# Fitting a nanobody to the aromatic and acidic surface of IacB

IacB, a protein from Actinomycetes, posed a mixed chemical problem. The site considered here set aromatic and aliphatic side chains beside a polar loop bearing aspartates. Burying hydrophobic surface is generally favorable, but stripping water from a charged group is costly unless a suitable partner replaces it, and a binder here faced both kinds of surface at once.

The target sequence was: MSSTAQPMRALVAIGVTERFFAAPESERKAVFLATKTAFAGLAGRFGVRVLGTFDDDTLQIGPSTTFPWTCYLLLEVPGYDEVRAITNVFRETPVGDHQLWRYYKVEARLGRPLFFGEDT

The starting nanobody was: EVQLVESGGGVVQPGRSLRLSCAASGFTLTDFATHWVRQAPGKGLEWIGWINRAGQAKYNPSLKSLVTISRDDSTNTLYLQMNSLRAEDTAIYYCARRGPDSPFFFLDYWGKGTLVTVSS

Folding the sequences together gives this model.
């Protein structure tokens, strides 16, 4: 008997903190490599679907009032635990004597699909 | 052979203005976000601002009234205009490029920098 659980969508916004810029070059390079490794195979590891990922480099309409975000992950997720697990990657991934969250700010939104783009 | 070459630094009196240039080769500036960053003696790096692919500039709020970032696509050159210079603006000024495959805010190529000394 199939469950009637509805899939949800998560928008994860990621920005770089001043601690990243203040770090030596070798540390910034280590942060990049640790980030690349930590997010490899995201769909299979967390049981989610990656709908898209994109940077904030091309065009911005409407100013951000909270943080200068740099990239976004758009995911389809089964529930809250998967969003928490994905965002906790920043807290749990070591880089030198620190974790990734020293160098990043992260916010997540979880919701359901809306009517935008429907033909009716 | 991606290269970024800063120029226009030197000794300048307080209250004056200075325009720095960053000549890019091996890539086209309209294909990447590019940044200005500075380092005062004995201090960490300080982000000044960036220009996105569409040519929209965003600035460090503490510097916004003092700087303007622009780009000349025909010469593939990035500019930093600095006004009302003060002694605390003494620094090495770098231009840097956001990495083409980076899912995050990673600056993959940097110039060697140009020294600005604000002294009476």
């Amino acid at each position: 008997m199939s469950s009637t659980a509805q899939p949800m969508r998560a928008l994860v916004a990621i920005g770089v903190t001043e601690r990243f810029f203040a770090a030596p070059e070798s540390e910034r390079k280590a942060v990049f490599l640790a980030t690349k490794t930590a997010f490899a195979g995201l769909a299979g590891r967390f049981g989610v679907r990656v709908l898209g990922t994109f940077d904030d480099d091309t065009l911005q309409i409407g100013p951000s009032t909270t943080f200068p975000w740099t990239c976004y992950l758009l995911l389809e997720v089964p529930g809250y635990d998967e969003v928490r697990a994905i965002t906790n990657v920043f807290r749990e991934t070591p880089v030198g004597d620190h974790q990734l969250w020293r160098y990043y700010k992260v916010e997540a939104r979880l919701g359901r699909p809306l009517f935008f783009g429907e033909d009716t | 052979e991606v290269q970024l070459v800063e120029s226009g630094g030197g000794v300048v009196q307080p209250g004056r203005s200075l325009r720095l240039s960053c000549a890019a080769s091996g890539f086209t500036l309209t294909d990447f976000a590019t940044h200005w960053v500075r380092q005062a003696p004995g201090k960490g790096l300080e982000w000044i601002g960036w220009i996105n692919r569409a040519g929209q500039a965003k600035y460090n709020p503490s510097l916004k009234s003092l700087v303007t970032i622009s780009r000349d696509d025909s010469t593939n050159t990035l500019y930093l205009q600095m006004n009302s210079l003060r002694a605390e603006d003494t620094a090495i000024y770098y231009c840097a490029r956001r990495g083409p495959d980076s899912p995050f805010f990673f600056l993959d190529y940097w110039g060697k920098g140009t020294l600005v000394t604000v002294s009476s």

All structures and changes in binding were computed predictions, and none was checked by experiment. Residues were numbered sequentially along each chain, without an antibody numbering scheme. Each variant was built on the best design so far.

## The CDR1 and CDR3 loops

With T to S at binder position 28, the predicted interaction was essentially undisturbed. Neither side chain at this CDR1 position made a lasting contact with IacB, which probably explained why removing a methyl group mattered little. Binder F105 lost contact with target F21 at no evident cost. The starting design was retained.

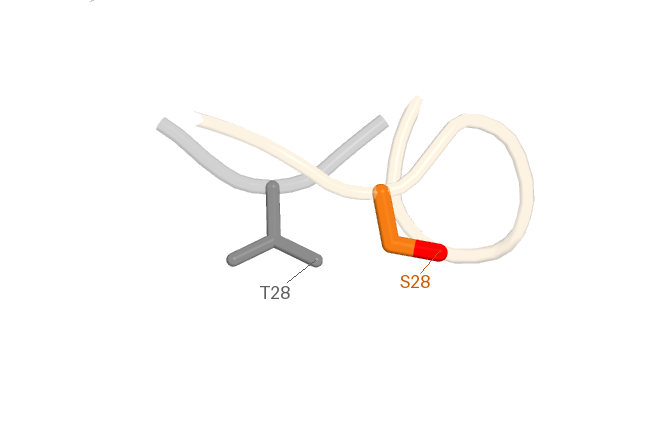
T to S at position 28 is shown with the old side chain gray and the new one orange; target residues, blue in the close-ups, are here too distant to be drawn. Here and below, any dashes link polar atoms that lie close in one sampled model; the text follows the consensus of the predictions, so the two can differ.

The grip of the variant with P to F at position 103 was predicted to tighten. This CDR3 proline had only grazed target F32 and C71, whereas phenylalanine lay against target T35, F39 and C71. The larger ring appeared to reach a mostly nonpolar surface that proline had left underused. This variant became the best design so far.

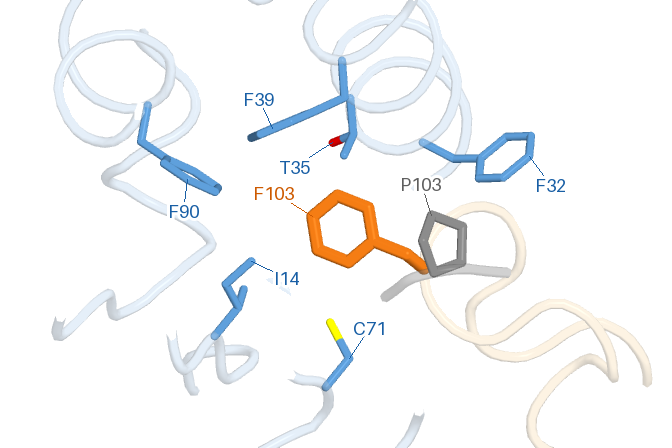
P to F at position 103 is shown with target I14, F32, T35, F39, C71 and F90.

Following R to N at position 98, the modelled complex showed impaired binding. The CDR3 arginine had rested against target D57 and T70 and formed a salt bridge with D57, while the shorter, neutral asparagine offered only a hydrogen bond to D57. Binder R53 also lost its hydrogen bond to target T58. New contacts with target P68 and W69 apparently could not make up for the lost charge pairing, and arginine stayed.

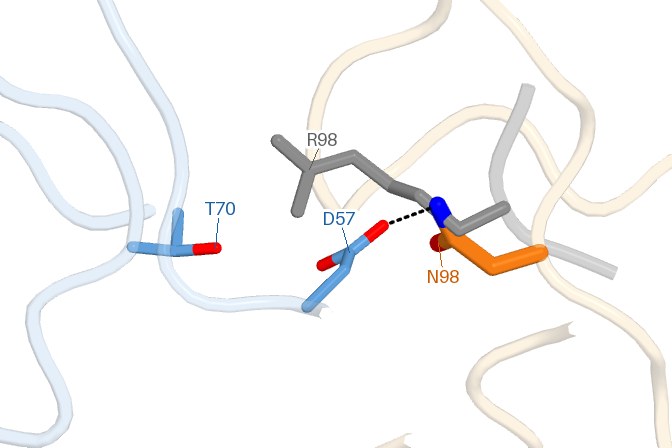
R to N at position 98 is shown with target D57 and T70.

## CDR2 and the target's polar loop

At position 58, K to R raised predicted binding. The lysine had only brushed target Q60 in the best design so far, but arginine formed a hydrogen bond with it. Since both side chains are positive, the advantage probably lay in the reach and hydrogen-bonding geometry of the guanidinium group. Elsewhere, binder F103 met target K36, and the backbone of binder F104 gained a hydrogen bond to target T70. The substitution was carried forward.

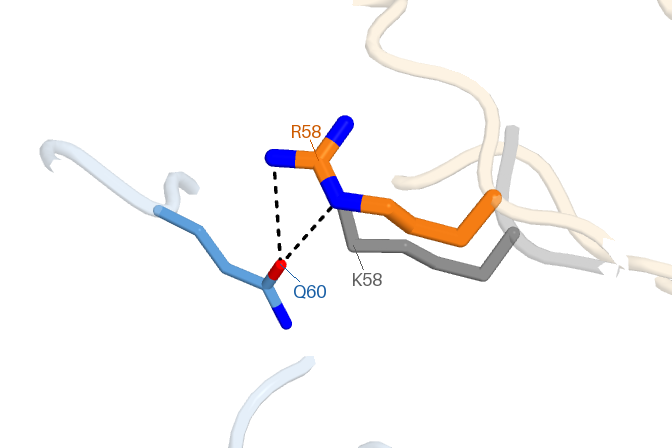
K to R at position 58 is shown beside target Q60.

Due to R to I at position 53, the predicted interaction was undermined. Isoleucine preserved the main-chain hydrogen bond with target D57 and still touched D57 and T58, but arginine's hydrogen bond to T58 disappeared. A hydrocarbon side chain cannot supply that bond, which suggested that simply covering this polar loop was not enough. The variant was dropped.

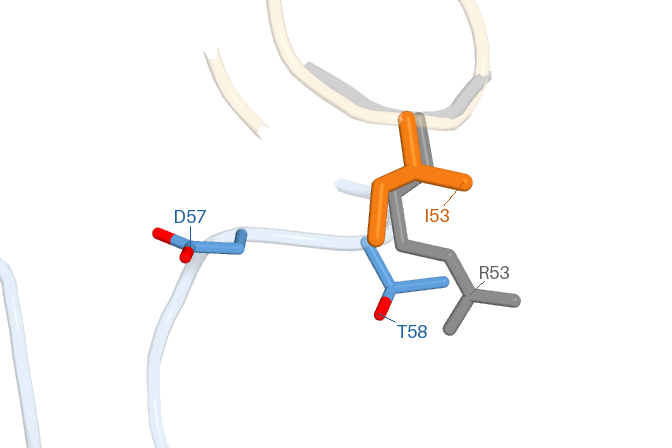
R to I at position 53 is shown with target D57 and T58.

The grip of the variant with R to H at position 53 loosened greatly in the prediction. No reliable bound arrangement emerged, so there were no new contacts to compare with those arginine had made to target D57 and T58. Histidine is shorter and usually uncharged, although any structural explanation remained a guess. R53 was kept.

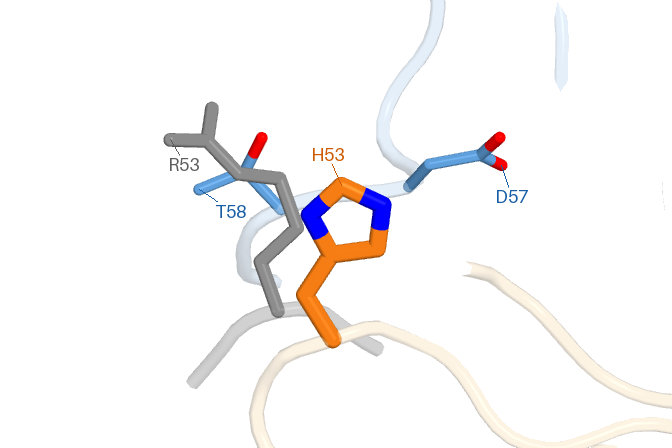
R to H at position 53 is drawn alongside target D57 and T58.

## The base of CDR3 and position 58

Following L to F at position 107 and D to E at position 108, the modelled complex showed improved binding. Leucine had scarcely reached target F21, whereas phenylalanine settled against it, a plausible gain between aromatic rings. Neither acid at position 108 made a persistent target contact.

Binder L45 also gained contact with target R28, and binder F105 with target P68. Meanwhile, binder R98 and F104 lost hydrogen bonds to target T70, and binder F103 left target K36. Both substitutions were carried forward, and neither could be credited alone.

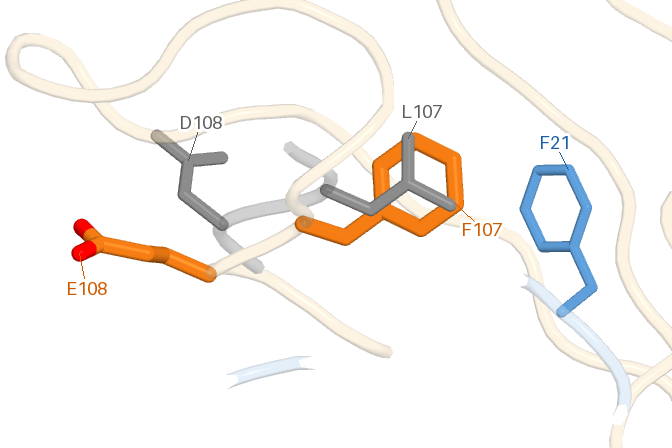
L to F at position 107 and D to E at position 108 are shown with target F21.

At position 58, R to S lowered predicted binding. Arginine's hydrogen bond to target Q60 gave way to glancing contact with target Q60 and P68, probably because serine was too short to span the gap. Binder L45, W47 and F105 also lost their respective contacts with target R28, F67 and P68. Arginine remained.

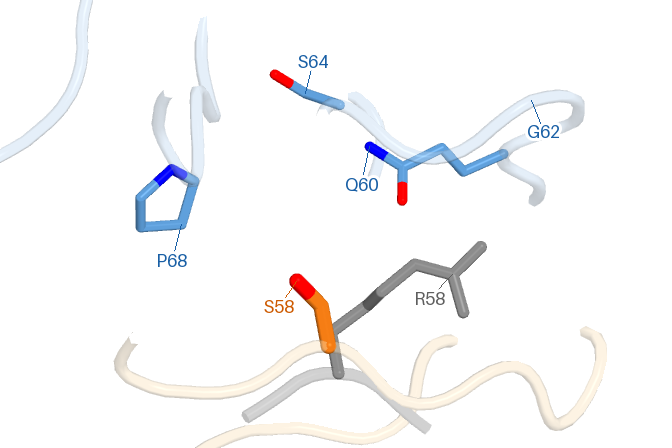
R to S at position 58 is shown with target Q60, G62, S64 and P68.

Due to G to D at position 99, the computed interaction was weakened. Neither residue had a stable contact with IacB, and the only loss was between binder F105 and target P68, so the contacts explained little. Glycine may have allowed a CDR3 shape that aspartate disfavored, or the added charge may have been unwelcome near an acidic site. Glycine was retained.

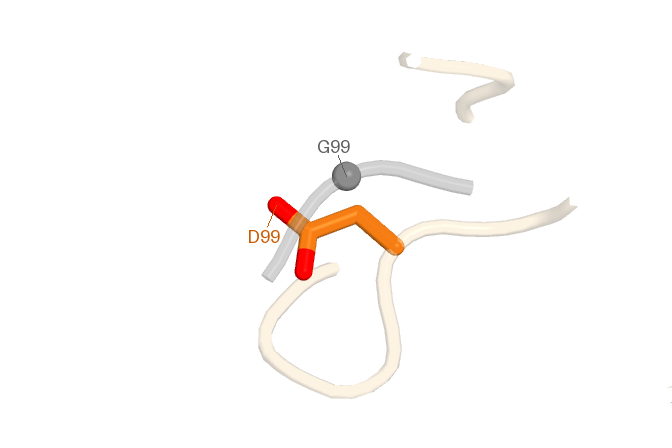
G to D at position 99 is shown with no target residue near enough to be drawn.

## The CDR3 tip and contacts from neighboring loops

The grip of the variant with Q to L at position 56 and F to Y at position 104 was predicted to loosen sharply. In CDR2, leucine touched target L59 but gave up glutamine's hydrogen bond to the backbone of target Q60. In CDR3, phenylalanine had contacted target T70, C71 and Y104, while tyrosine lay against target D57 and T70.

Binder A33 gained a backbone hydrogen bond to target D57, but binder L45, F103 and F105 all lost contacts. Either the missing glutamine or the added hydroxyl could have been responsible, and both substitutions were discarded.

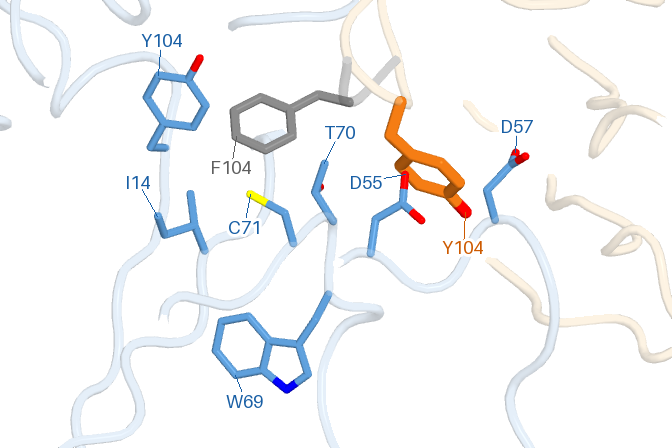
F to Y at binder position 104 is shown with target residues including D57, T70, C71 and Y104.

Following F to V at position 106, the modelled complex showed severely impaired binding. Phenylalanine had spanned target F20, V31 and F32, whereas valine reached only F32. Binder L45 and F105 again parted from target R28 and P68, respectively. Valine is also hydrophobic, so this helical patch seemed to need a side chain of suitable size and shape as well. F106 stayed.

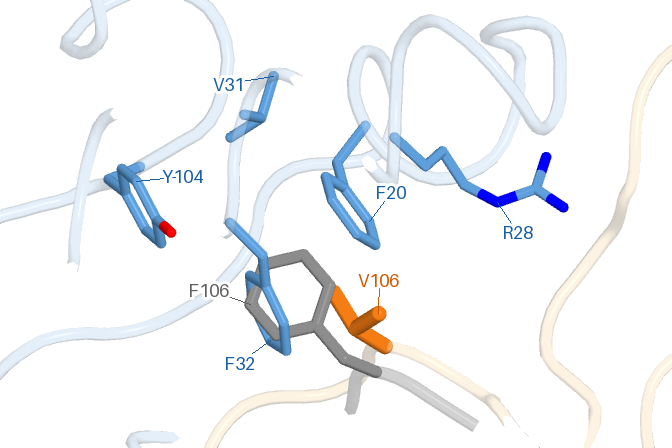
F to V at position 106 is shown with target F20, R28, V31, F32 and Y104.

At binder position 104, F to P raised predicted binding. Proline gave up the ring's contacts with target C71 and Y104, kept target T70, and nestled against target D55 and D57. Its neighbors shifted too: binder F103 traded target T35 for T70, and binder F106 reached target Y104. Because proline restricts the backbone, it may have favored a loop shape that placed the surrounding rings better. This became the best design so far.

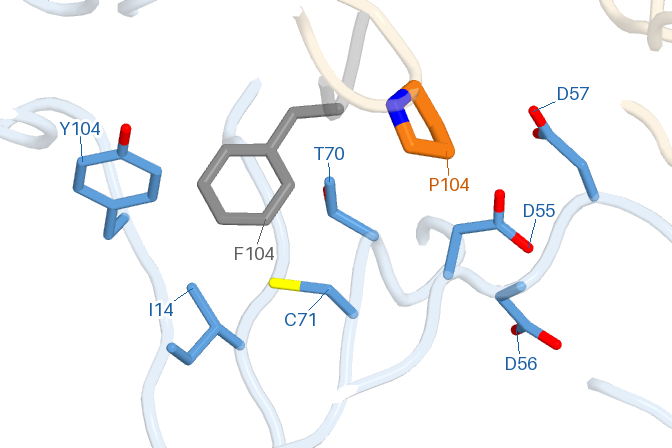
F to P at binder position 104 is shown with target residues including D55, D57, T70, C71 and Y104.

Due to A to H at position 33, the predicted interaction was badly undermined. The CDR1 alanine had sat against target D57, and histidine kept that contact while adding a hydrogen bond. However, binder W50 lost target D56 and D57, and binder W47 lost target F67. The larger side chain probably crowded this region, at a cost that neither its new bond nor added contacts from binder P104 and F106 repaid. Alanine was kept.

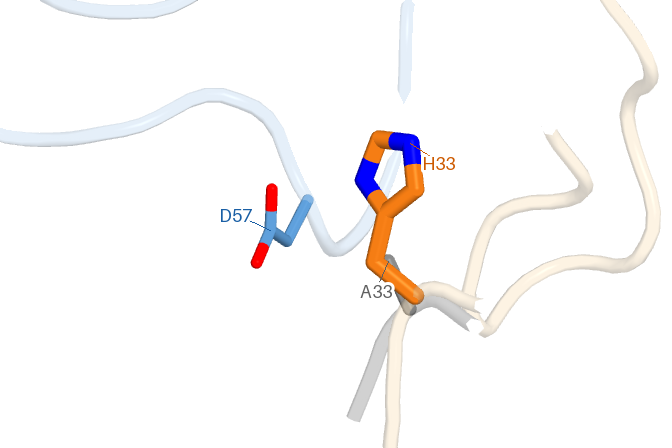
A to H at position 33 is shown beside target D57.

The grip of the variant with R to N at position 98 and F to W at position 106 loosened in the model. Arginine's salt bridges with target D55 and D57 were replaced by a faint touch on D57. Tryptophan kept target F32 but exchanged target V16, F20, V31 and Y104 for R28 and K29, suggesting a poorer fit to the hydrophobic patch. Binder W50 and R53 lost contacts with the polar loop, although binder F103 and P104 gained others. The effects could not be separated, and neither substitution was adopted.

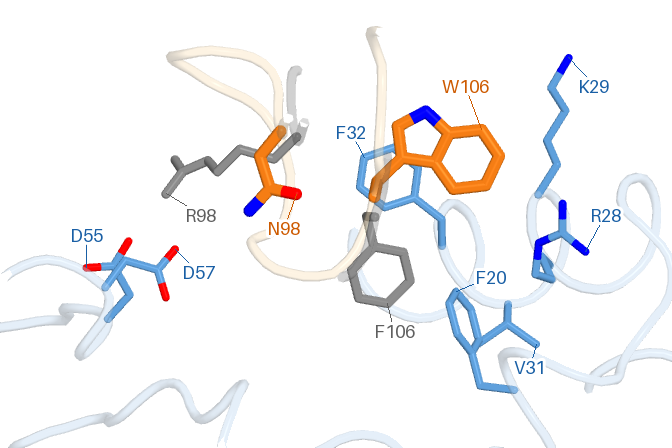
R to N at position 98 and F to W at position 106 are shown with target F20, R28, K29, V31, F32, D55 and D57.

At position 107, F to Y lowered predicted binding. Both rings rested on target F21, and the only contact lost was between binder F106 and target Y104. The hydroxyl may have been costly to bury or may have nudged the loop, but the contacts did not settle the question. Phenylalanine remained.

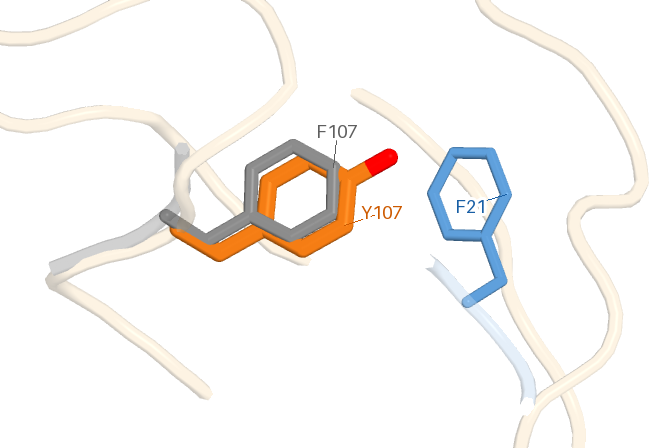
F to Y at position 107 is shown beside target F21.

## Around target D57 and Q60

With A to F at position 33 and Q to L at position 56, the predicted interaction was greatly weakened. Alanine had touched target D57 and glutamine had bonded to the backbone of target Q60, but the variant could not be placed on IacB with confidence. Crowding at position 33 and a lost hydrogen bond at position 56 were therefore only possibilities. The pair was set aside.

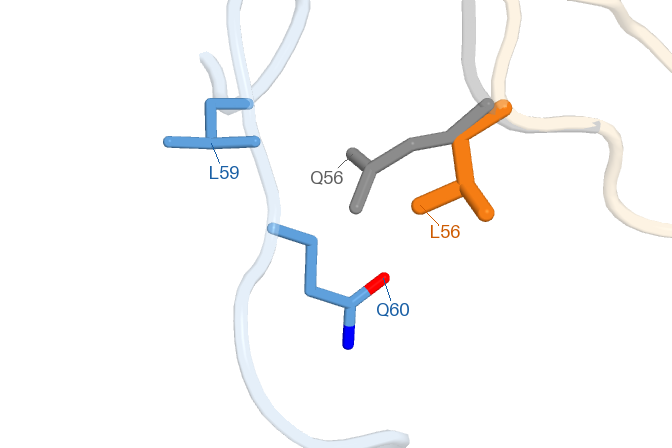
Q to L at position 56 is shown with target L59 and Q60.

The grip of the variant with R to K at position 58 and P to L at position 104 was predicted to loosen. Lysine only skimmed target Q60, where arginine had now been bonding to both side chain and backbone. Leucine left target D55 and D57, kept T70, and reached target I14, V16, C71 and Y104. Binder F103 and F105 both lost target T70, although F103 regained target T35. Broader hydrophobic contact thus came with no net benefit, though either substitution might have caused the decline. Neither was kept.

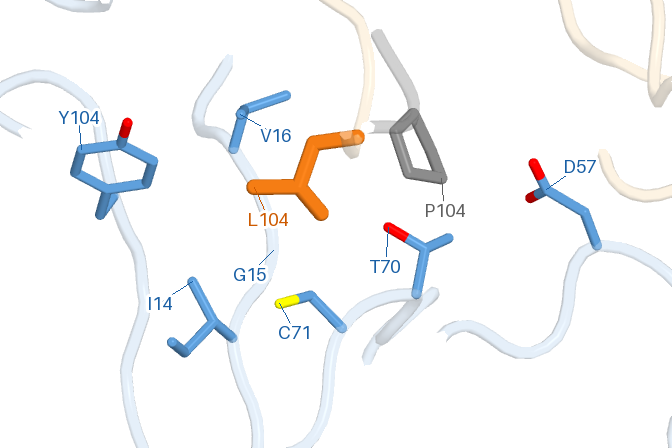
P to L at binder position 104 is shown with target residues including I14, V16, D57, T70, C71 and Y104.

Following R to Y at position 58, the modelled complex showed impaired binding. Tyrosine leaned on target Q60 and formed a hydrogen bond with it, but lacked arginine's bond to its backbone. Binder F103 shifted from target T70 to target Y104, which binder F106 no longer touched. A hydrogen bond to Q60 alone was apparently not enough to reproduce arginine's contribution, and R58 was retained.

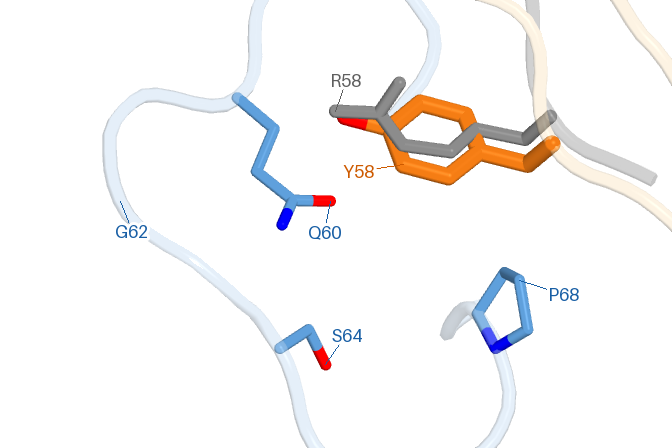
R to Y at position 58 is shown with target Q60, G62, S64 and P68.

## The whole interface

The best design overall carried K to R at position 58, P to F at 103, F to P at 104, L to F at 107 and D to E at 108. It was predicted to bind far better than the starting nanobody, and its interface was modelled with confidence.

Its sequence was: EVQLVESGGGVVQPGRSLRLSCAASGFTLTDFATHWVRQAPGKGLEWIGWINRAGQARYNPSLKSLVTISRDDSTNTLYLQMNSLRAEDTAIYYCARRGPDSFPFFFEYWGKGTLVTVSS

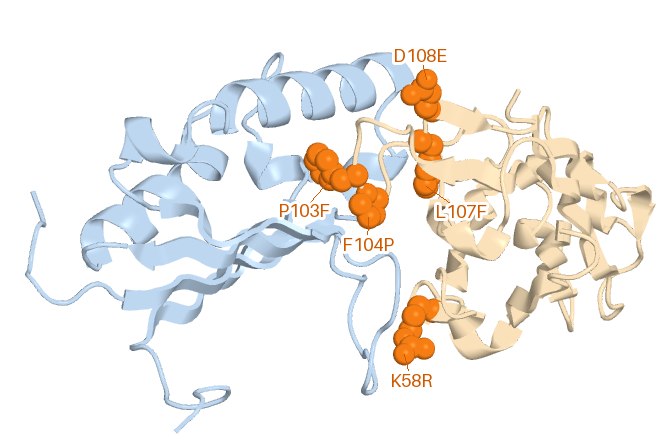
The final complex is shown with the target pale blue, the binder pale orange, and the side chains that differ from the start as orange spheres.

On the hydrophobic side of the site, the predictions favored phenylalanines at binder positions 103, 106 and 107, with proline at 104. Binder F103 met target F32 and T70, binder F106 covered target V16, F20, V31, F32 and Y104, and binder F107 lay on target F21. Binder F105 and framework residues L45 and W47 also surrounded target F21, though they were never varied. E108 arrived with F107 and had no demonstrated role of its own.

On the polar side, the predictions favored long, positive hydrogen-bond donors: binder R98 for target D55 and D57, binder R53 for target T58, and binder R58 for target Q60. They also favored a small alanine at position 33 and glycine at 99. Binder Q56 bonded to the target backbone, but was only ever replaced alongside another substitution.

The predictions argued against shortening or neutralizing those arginines, adding bulk at position 33, placing an acid at 99, shrinking F106 or adding a hydroxyl to F107. They favored well-fitted rings on the nonpolar surface, together with an intact set of polar partners for the acidic loop.